# A nanobody against the septum site-determining protein MinC

The target, MinC from Burkholderiaceae (possibly a single domain): MAPEQASEPVPVSNQPGGQTLVIDRPLRSGQQIYAKGDLVVLAPVSHGAEIIAEGNIHIYAPLRGRALAGVHGNHDARIFCTCLEPELISIAGIYRTTENPLPADVLGKAVQIRLEEEKLMIEPLRLT

The starting binder, a 112-residue nanobody: EVQLVESGGGLVQAGGSLRLSCVASGIDIKDSAMAWYRQPPGNERDWVATIMLSFIILADSVKGRFTVSRDNAKNTLYLQMNSLEPEDTATYYCWDTSSKIWGQGTLVTVSS

Computed backbone of the complex, before any changes:
Amino acid sequence: MAPEQASEPVPVSNQPGGQTLVIDRPLRSGQQIYAKGDLVVLAPVSHGAEIIAEGNIHIYAPLRGRALAGVHGNHDARIFCTCLEPELISIAGIYRTTENPLPADVLGKAVQIRLEEEKLMIEPLRLT
Amino acid sequence: EVQLVESGGGLVQAGGSLRLSCVASGIDIKDSAMAWYRQPPGNERDWVATIMLSFIILADSVKGRFTVSRDNAKNTLYLQMNSLEPEDTATYYCWDTSSKIWGQGTLVTVSS
């Protein structure tokens, strides 16, 4: 079978309009990932790196950079992170930066982040 | 009632510059998370930039060429586009994230 992948943009594993994008490499300052659907990150997101998704974001590593979920106004989007130390978190344009320091019960912890009545709720997760 | 009106689009040659304006009413843009999007002909709407207070995030495809600013006294959001390429041809939309209101768009055509 000839490798004809260049003539069709990956029709079997990627679907237009919202397939989950998985990133398994560390993201360094100045790097940006944009997902049209959900985004799963399996490696650290350093200070100055940006991860952006129209859907949910799952980070199974330290988040030290910027994470923006639900960027087209999806208020139901969530951010899940195993070690929350961010520069910025945002869901649907509602955001929090380092100018409003995180409480000790969530800083560096596993959390879920969601919107409730236009407020970012940062809730610890129990991961065992 | 939120209303966004984009202007400043037009025909420009490659390498040129253009500044888009988005005049808002019904919201105070200094308190809003706002964004620029663009829809190339025959394609989906793509994110271009977001501004939150003074924090600005640009898509990689426009970093170094586009800048975002706002004039709070005029309640106006700007997109300064430099070093334009034919790939920048699109209808550009202003978006208010909290109210989920789009403007009507302004067409930018970049000729080679």

The site comprises target strands bearing Q32, Y34, E50, I52, R66, L68, L88 and Y95, together with loops around H72 and G93. Initially, the binder's CDR2 lies against the strands, while A33 of CDR1 meets target G93 and CDR3 reaches target H72 and G73. The framework adds aromatic contacts through Y37 and W47, and salt bridges to target K36 and E50. Numbering is sequential along each chain and follows no antibody scheme.

All structures and changes in binding described here are predictions, not measurements. Each trial is compared with the parent sequence, the best design up to that point, and mutations always refer to the binder.

## CDR2 and the strand surface

The first trial models L53→F + S98→E, which appears to impair binding greatly. In CDR2, L53 rests against target Y95, whereas S98 in CDR3 has no lasting contact. The variant cannot be placed reliably on the target. A rigid ring may fit poorly beside Y95, or the added charge may be unwelcome, but the two effects cannot be separated.

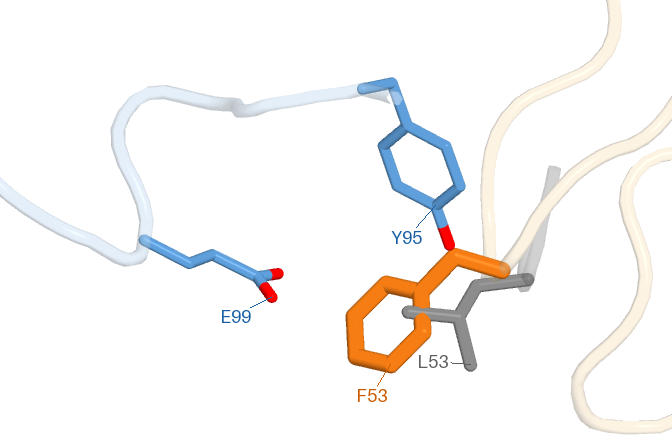
L53→F near target Y95 and E99, with the old side chain in gray, the new in orange and target residues in blue. Only one of the repeated predictions is pictured each time, with dashes for its possible hydrogen bonds; the discussion ignores those that don't recur across predictions.

If M52→W + F55→K is introduced, the predicted verdict is severe impairment. In the parent sequence, M52 contacts target L68 and Y95, and F55 lies against target R66 and L88. The variant's position is uncertain. Tryptophan may crowd a space suited to flexible methionine, and lysine brings positive charge toward an arginine; either could be responsible.

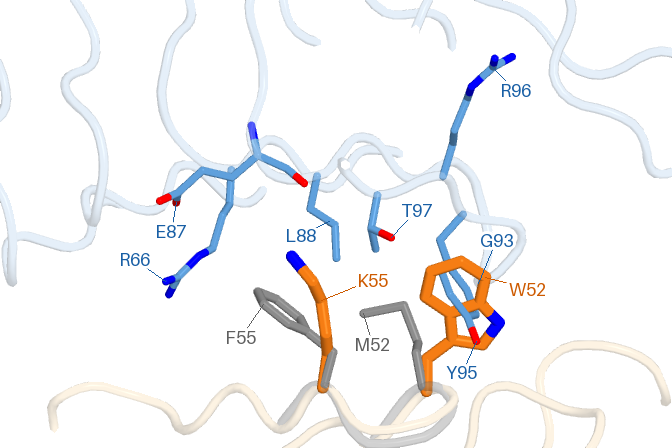
M52→W + F55→K, shown with target R66, L88, G93 and Y95.

## CDR3 and the H72 loop

Following K100→N, predicted binding is reduced. The CDR3 lysine lies against target G73, and no dependable arrangement emerges with asparagine. Glycine exposes the loop backbone, which the long hydrocarbon stem of lysine may cover better than a short amide can.

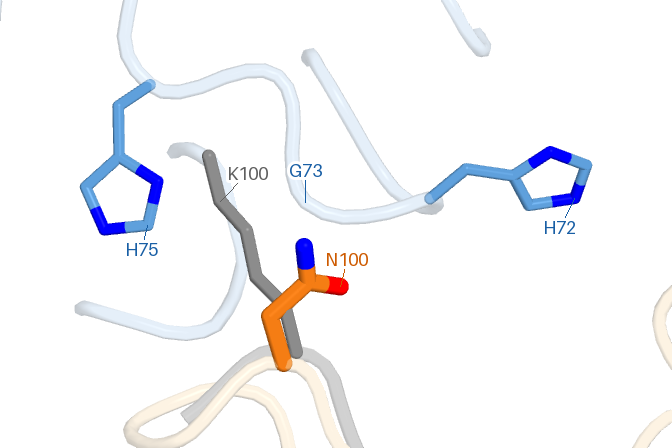
K100→N beside target H72, G73 and H75.

With W95→Y, the binder is expected to bind less avidly. W95, at the base of CDR3, contacts target H72, and the tyrosine variant has no well-defined placement. Although both residues are aromatic, the broader indole may be the better partner for the histidine ring.

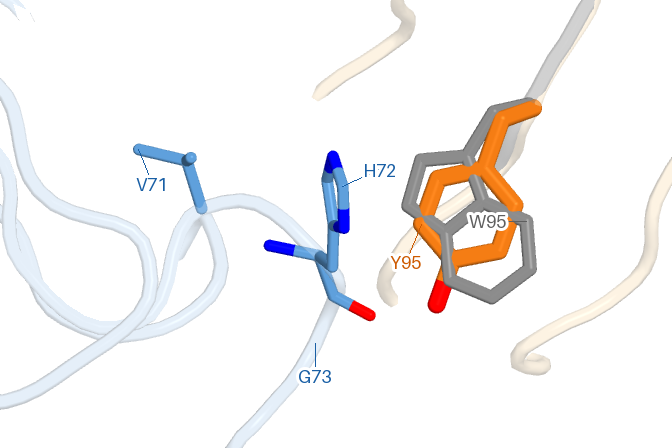
W95→Y beside target V71, H72 and G73.

## Contacts across the three CDRs

The next trial models F55→Y, and it appears to enhance binding. Phenylalanine contacts target R66 and L88, whereas tyrosine keeps only L88. Elsewhere, binder M52 gains a backbone hydrogen bond with target Y95, and binder K100 comes to rest against target H75. No hydrogen bond is seen for the added hydroxyl, so the benefit may come from a subtle resettling of the interface. F55→Y enters the parent sequence.

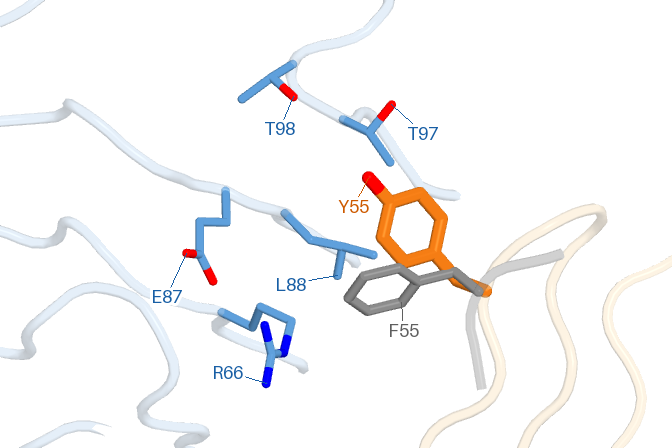
F55→Y among target R66, E87, L88 and T97.

If S54→D + K100→N is introduced, the computed result is a large impairment. S54 in CDR2 has no persistent partner, K100 now contacts target H75, and the variant cannot be positioned with confidence. Because K100→N is already unfavorable alone in the starting design, this result says little about the aspartate.

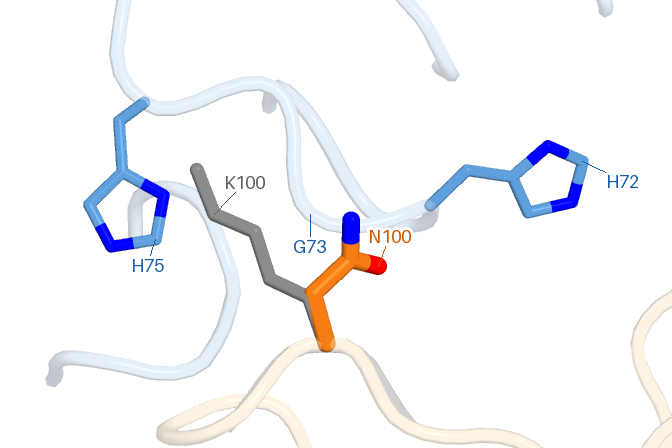
K100→N from this pair, with target H72, G73 and H75.

Following D31→Y, predicted binding falls sharply. This CDR1 aspartate makes no regular contact with the target, and the variant's placement is unresolved. The contacts do not explain the loss.

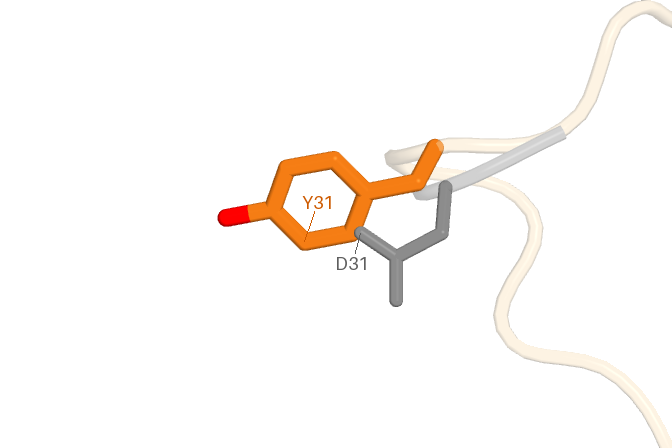
D31→Y, with no target residue near enough to be drawn.

With K100→N alone, now in the Y55 background, the binder is predicted to bind far less avidly. The lysine that meets target H75 is gone, and again no reliable complex forms in the model. This substitution is therefore sufficient for a loss of the kind seen when it accompanies S54→D.

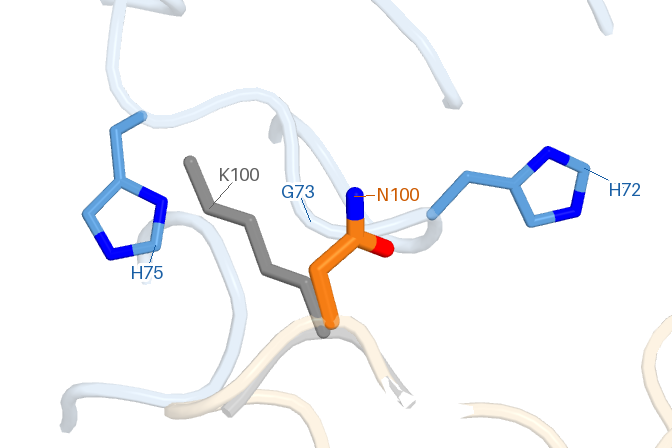
K100→N next to target H72, G73 and H75.

Modeled next is M52→L, which appears to impair binding severely. Methionine contacts target G93 and Y95 and makes a backbone hydrogen bond with the latter; with leucine, the binder's position becomes doubtful. Since the two residues are similar in size and hydrophobicity, shape probably matters: an unbranched chain can follow a surface that a branched one cannot.

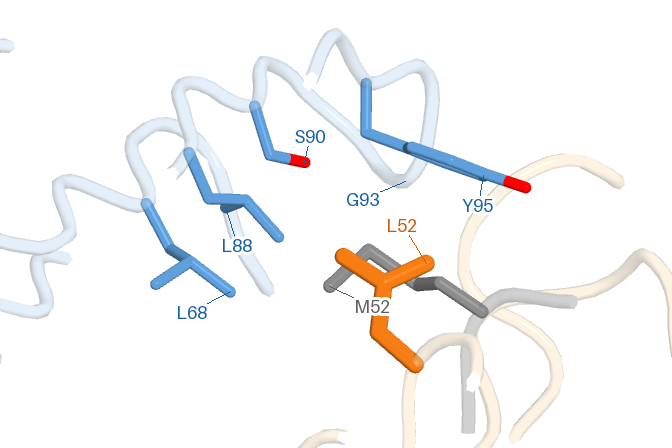
M52→L among target L68, L88, S90, G93 and Y95.

If A59→I + K100→L is introduced, the expected verdict is again a large impairment. A59 in CDR2 only grazes target Q32, K100 contacts target H75, and the variant has no trustworthy placement. Isoleucine may be too bulky near Q32, or leucine may lack the reach and charge of lysine. Neither is tested alone.

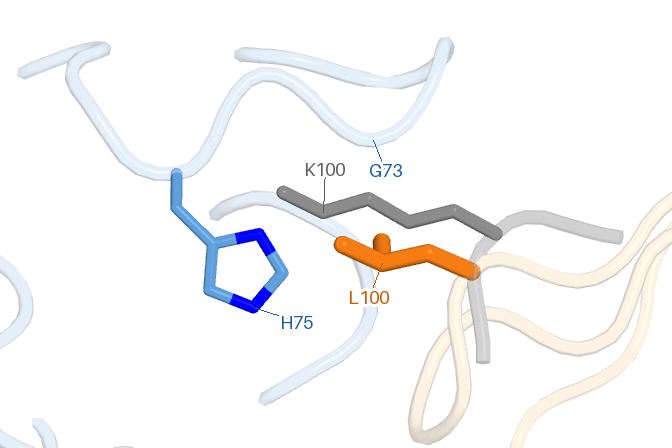
K100→L from this pair, beside target G73 and H75.

## CDR2 beside R66 and L88

Following Y55→E, predicted binding is reduced. Glutamate retains the contact with target L88 and adds one with Y95, but forms no salt bridge with nearby R66. The binder also loses the hydrogen bond from Y37 to the backbone of target V71, the M52 backbone bond with target Y95, and the K100 contact with target H75. A carboxylate seems poorly suited to lying against leucine.

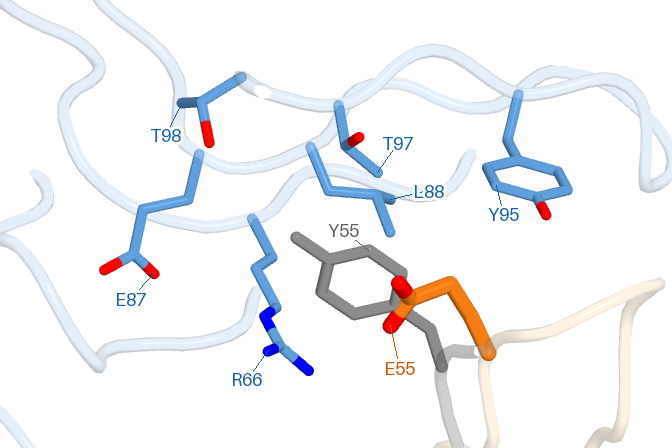
Y55→E among target R66, E87, L88 and Y95.

With Y55→D, the binder is likewise expected to bind less avidly. Tyrosine covers target L88, whereas the aspartate variant settles into no clear arrangement. Aspartate offers even less hydrocarbon than glutamate, and the two results together suggest that position 55 needs a substantial nonpolar surface.

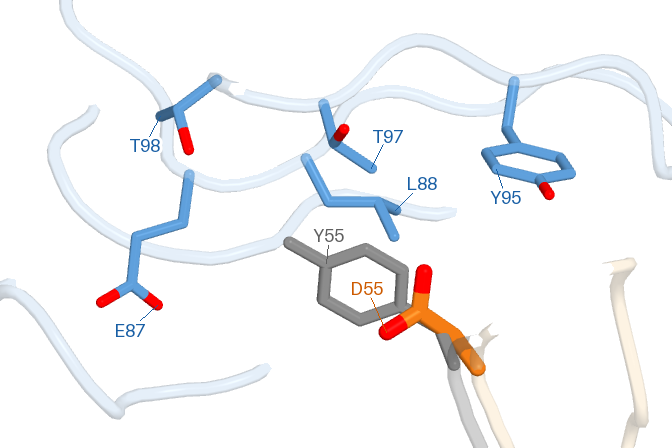
Y55→D near target E87, L88, Y95 and T97.

The next trial models S54→D + Y55→I, which appears to enhance binding greatly. The binder shifts on the target. Where serine had no stable partner, D54 forms a salt bridge with target R66, and I55 extends beyond L88 to target E50, R66 and L68. Binder W47 gains contact with target H72, M52 with L68, and I56 makes a backbone hydrogen bond with Q32. In exchange, binder Y37 loses its interactions with target V71 and H72, and binder D46 its salt bridge with K36.

A plausible reading is that the aspartate pairs with the charged tip of R66 while isoleucine fits against its stem and the neighboring leucines. The gain cannot be assigned to either mutation alone, and both enter the parent sequence.

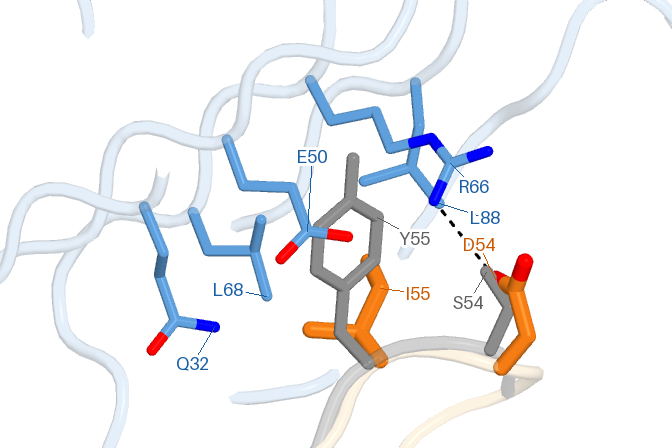
S54→D + Y55→I with target Q32, E50, R66, L68 and L88.

## The Y34 and G93 margins and CDR3

If I57→V + S98→A is introduced, the predicted verdict is impairment. Valine keeps the contacts that CDR2 residue I57 makes with target Y34 and I52. Alanine, like serine, only skims target H75, A92, I94 and E118, and binder Y37 gains a hydrogen bond to target H72. These contacts do not account for the decline, although valine may fill the hydrophobic patch less completely.

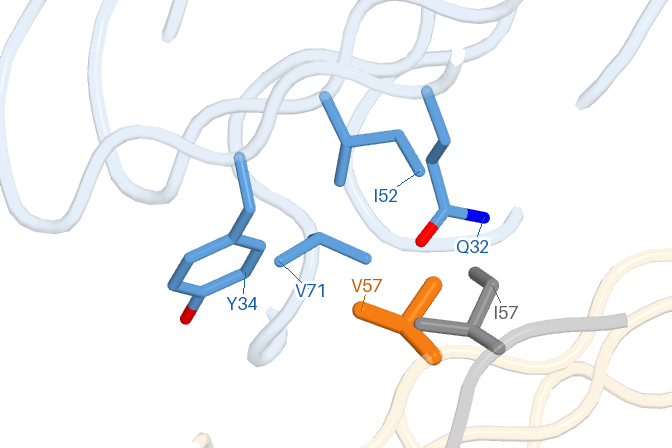
I57→V from this pair, with target Q32, Y34, I52 and V71.

Following K100→N in this parent sequence, predicted binding is greatly reduced. Lysine now only brushes target G73 and H75, and asparagine holds no lasting contact. Binder Y37 and W95 gain interactions with target H72, evidently without compensating. The penalty is large for so marginal a contact, suggesting that lysine's charge or its influence on CDR3 shape also matters.

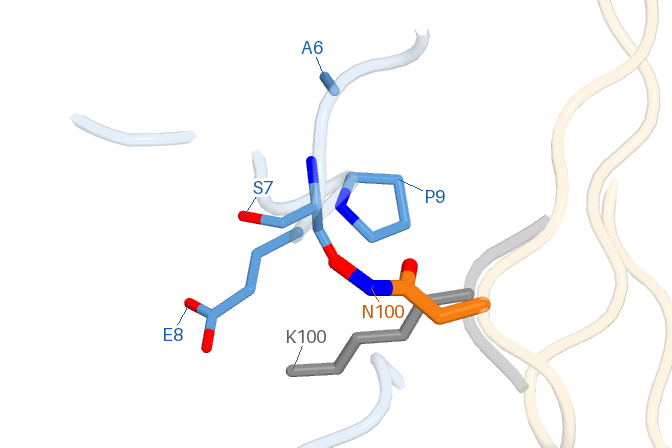
K100→N, shown with target A6, S7, E8 and P9.

With A33→L + M52→G, the binder is expected to bind far less avidly. Leucine adds target V71 to the G93 contact made by alanine, but glycine gives up all that methionine touches: target L68, L88, S90, G93 and Y95. The binder moves, separating I55 from target E50 and R66 and breaking the I56 backbone bond with Q32. Removal of methionine is the likelier cause, though the larger residue at 33 may contribute.

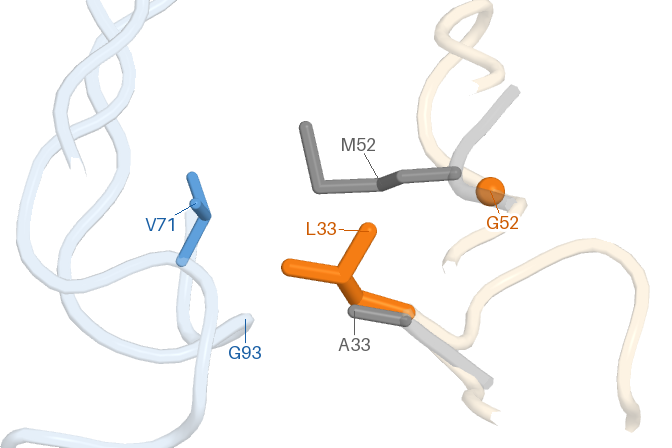
A33→L + M52→G with target V71 and G93.

Modeled next is S98→D, and it appears to impair binding severely. Serine lies loosely against target H75, A92, I94 and E118; with aspartate, the binder shifts and this residue merely grazes G93. Repulsion from E118, or the cost of shedding water beside I94, could explain the result. This also fits the earlier loss with S98→E, although that mutation is not isolated.

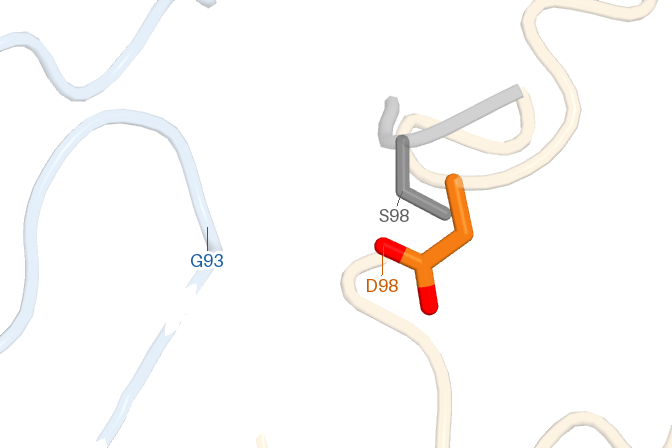
S98→D beside target G93.

If S99→R is introduced, the predicted verdict is a large improvement. Neither serine nor arginine at this CDR3 position holds a persistent contact with the target, so no direct interaction explains the gain. An effect on loop conformation or on longer-range electrostatics is possible but unproven. S99→R enters the parent sequence.

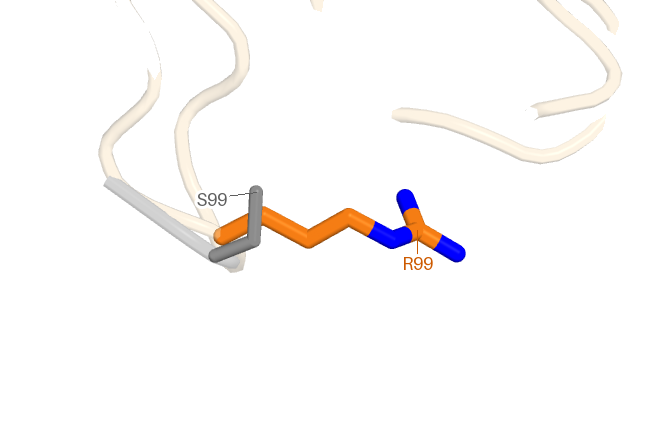
S99→R, with no target residue within drawing range.

Following D31→Y + S98→A, predicted binding is essentially unaltered. Y31 makes a backbone hydrogen bond with target Y95, which aspartate only grazes, and alanine preserves serine's contact with target I94. Binder T97 gains contact with target G93, and K100 a hydrogen bond to the backbone of G73, without net benefit. The contrast with the earlier D31→Y trial suggests that this mutation's effect depends on the surrounding sequence. The pair is not retained.

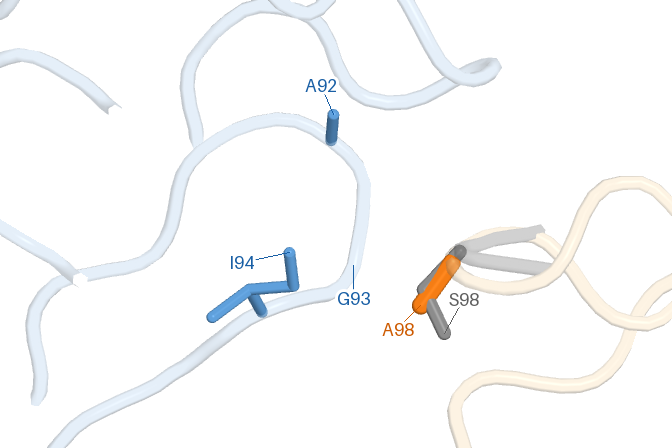
S98→A from this pair, beside target A92, G93 and I94.

## The interface as a whole

The best design carries S54→D + F55→I + S99→R relative to the start. It is predicted to bind far better than the starting nanobody, and its interface is modeled with confidence.

Its sequence is: EVQLVESGGGLVQAGGSLRLSCVASGIDIKDSAMAWYRQPPGNERDWVATIMLDIIILADSVKGRFTVSRDNAKNTLYLQMNSLEPEDTATYYCWDTSRKIWGQGTLVTVSS

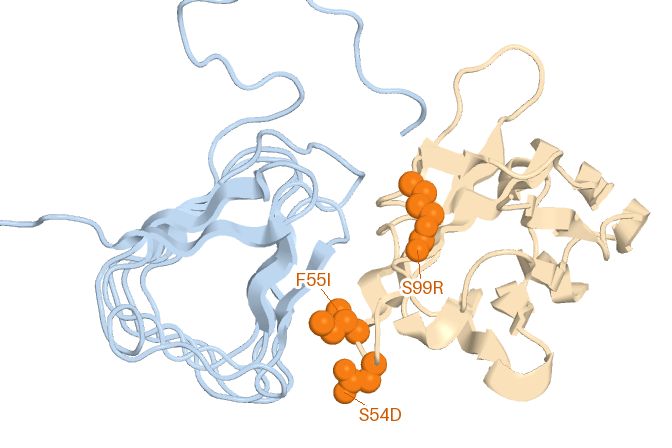
The final complex, with the target in pale blue, the binder in pale orange and the changed side chains as orange spheres.

The predictions favor an interface carried mainly by CDR2. Position 52 suits a long, unbranched hydrophobic residue, with methionine spanning target L68, L88, S90, G93 and Y95. An acid at 54 facing target R66 works in combination with isoleucine at 55 against R66, L68 and L88. Around this center, binder L53 meets target Y95, I56 makes a backbone bond with Q32, and I57 covers Y34 and I52. Binder A33 sits against target G93, W47 against Y34 and H72, and T97 against H72, though these supporting positions are not tested individually.

In CDR3, the predictions favor tryptophan over tyrosine at 95, a small neutral residue at 98 beside target I94, arginine at 99 and lysine at 100, even though the last two hold no steady contact in the final model. They disfavor leucine at 52, acids at 55, aspartate at 98 and asparagine at 100; glycine and tryptophan at 52 are also suspect, on the evidence of paired mutations. Above all, they favor placing negative charge where it can pair with target R66 while keeping the surface against L68 and L88 nonpolar.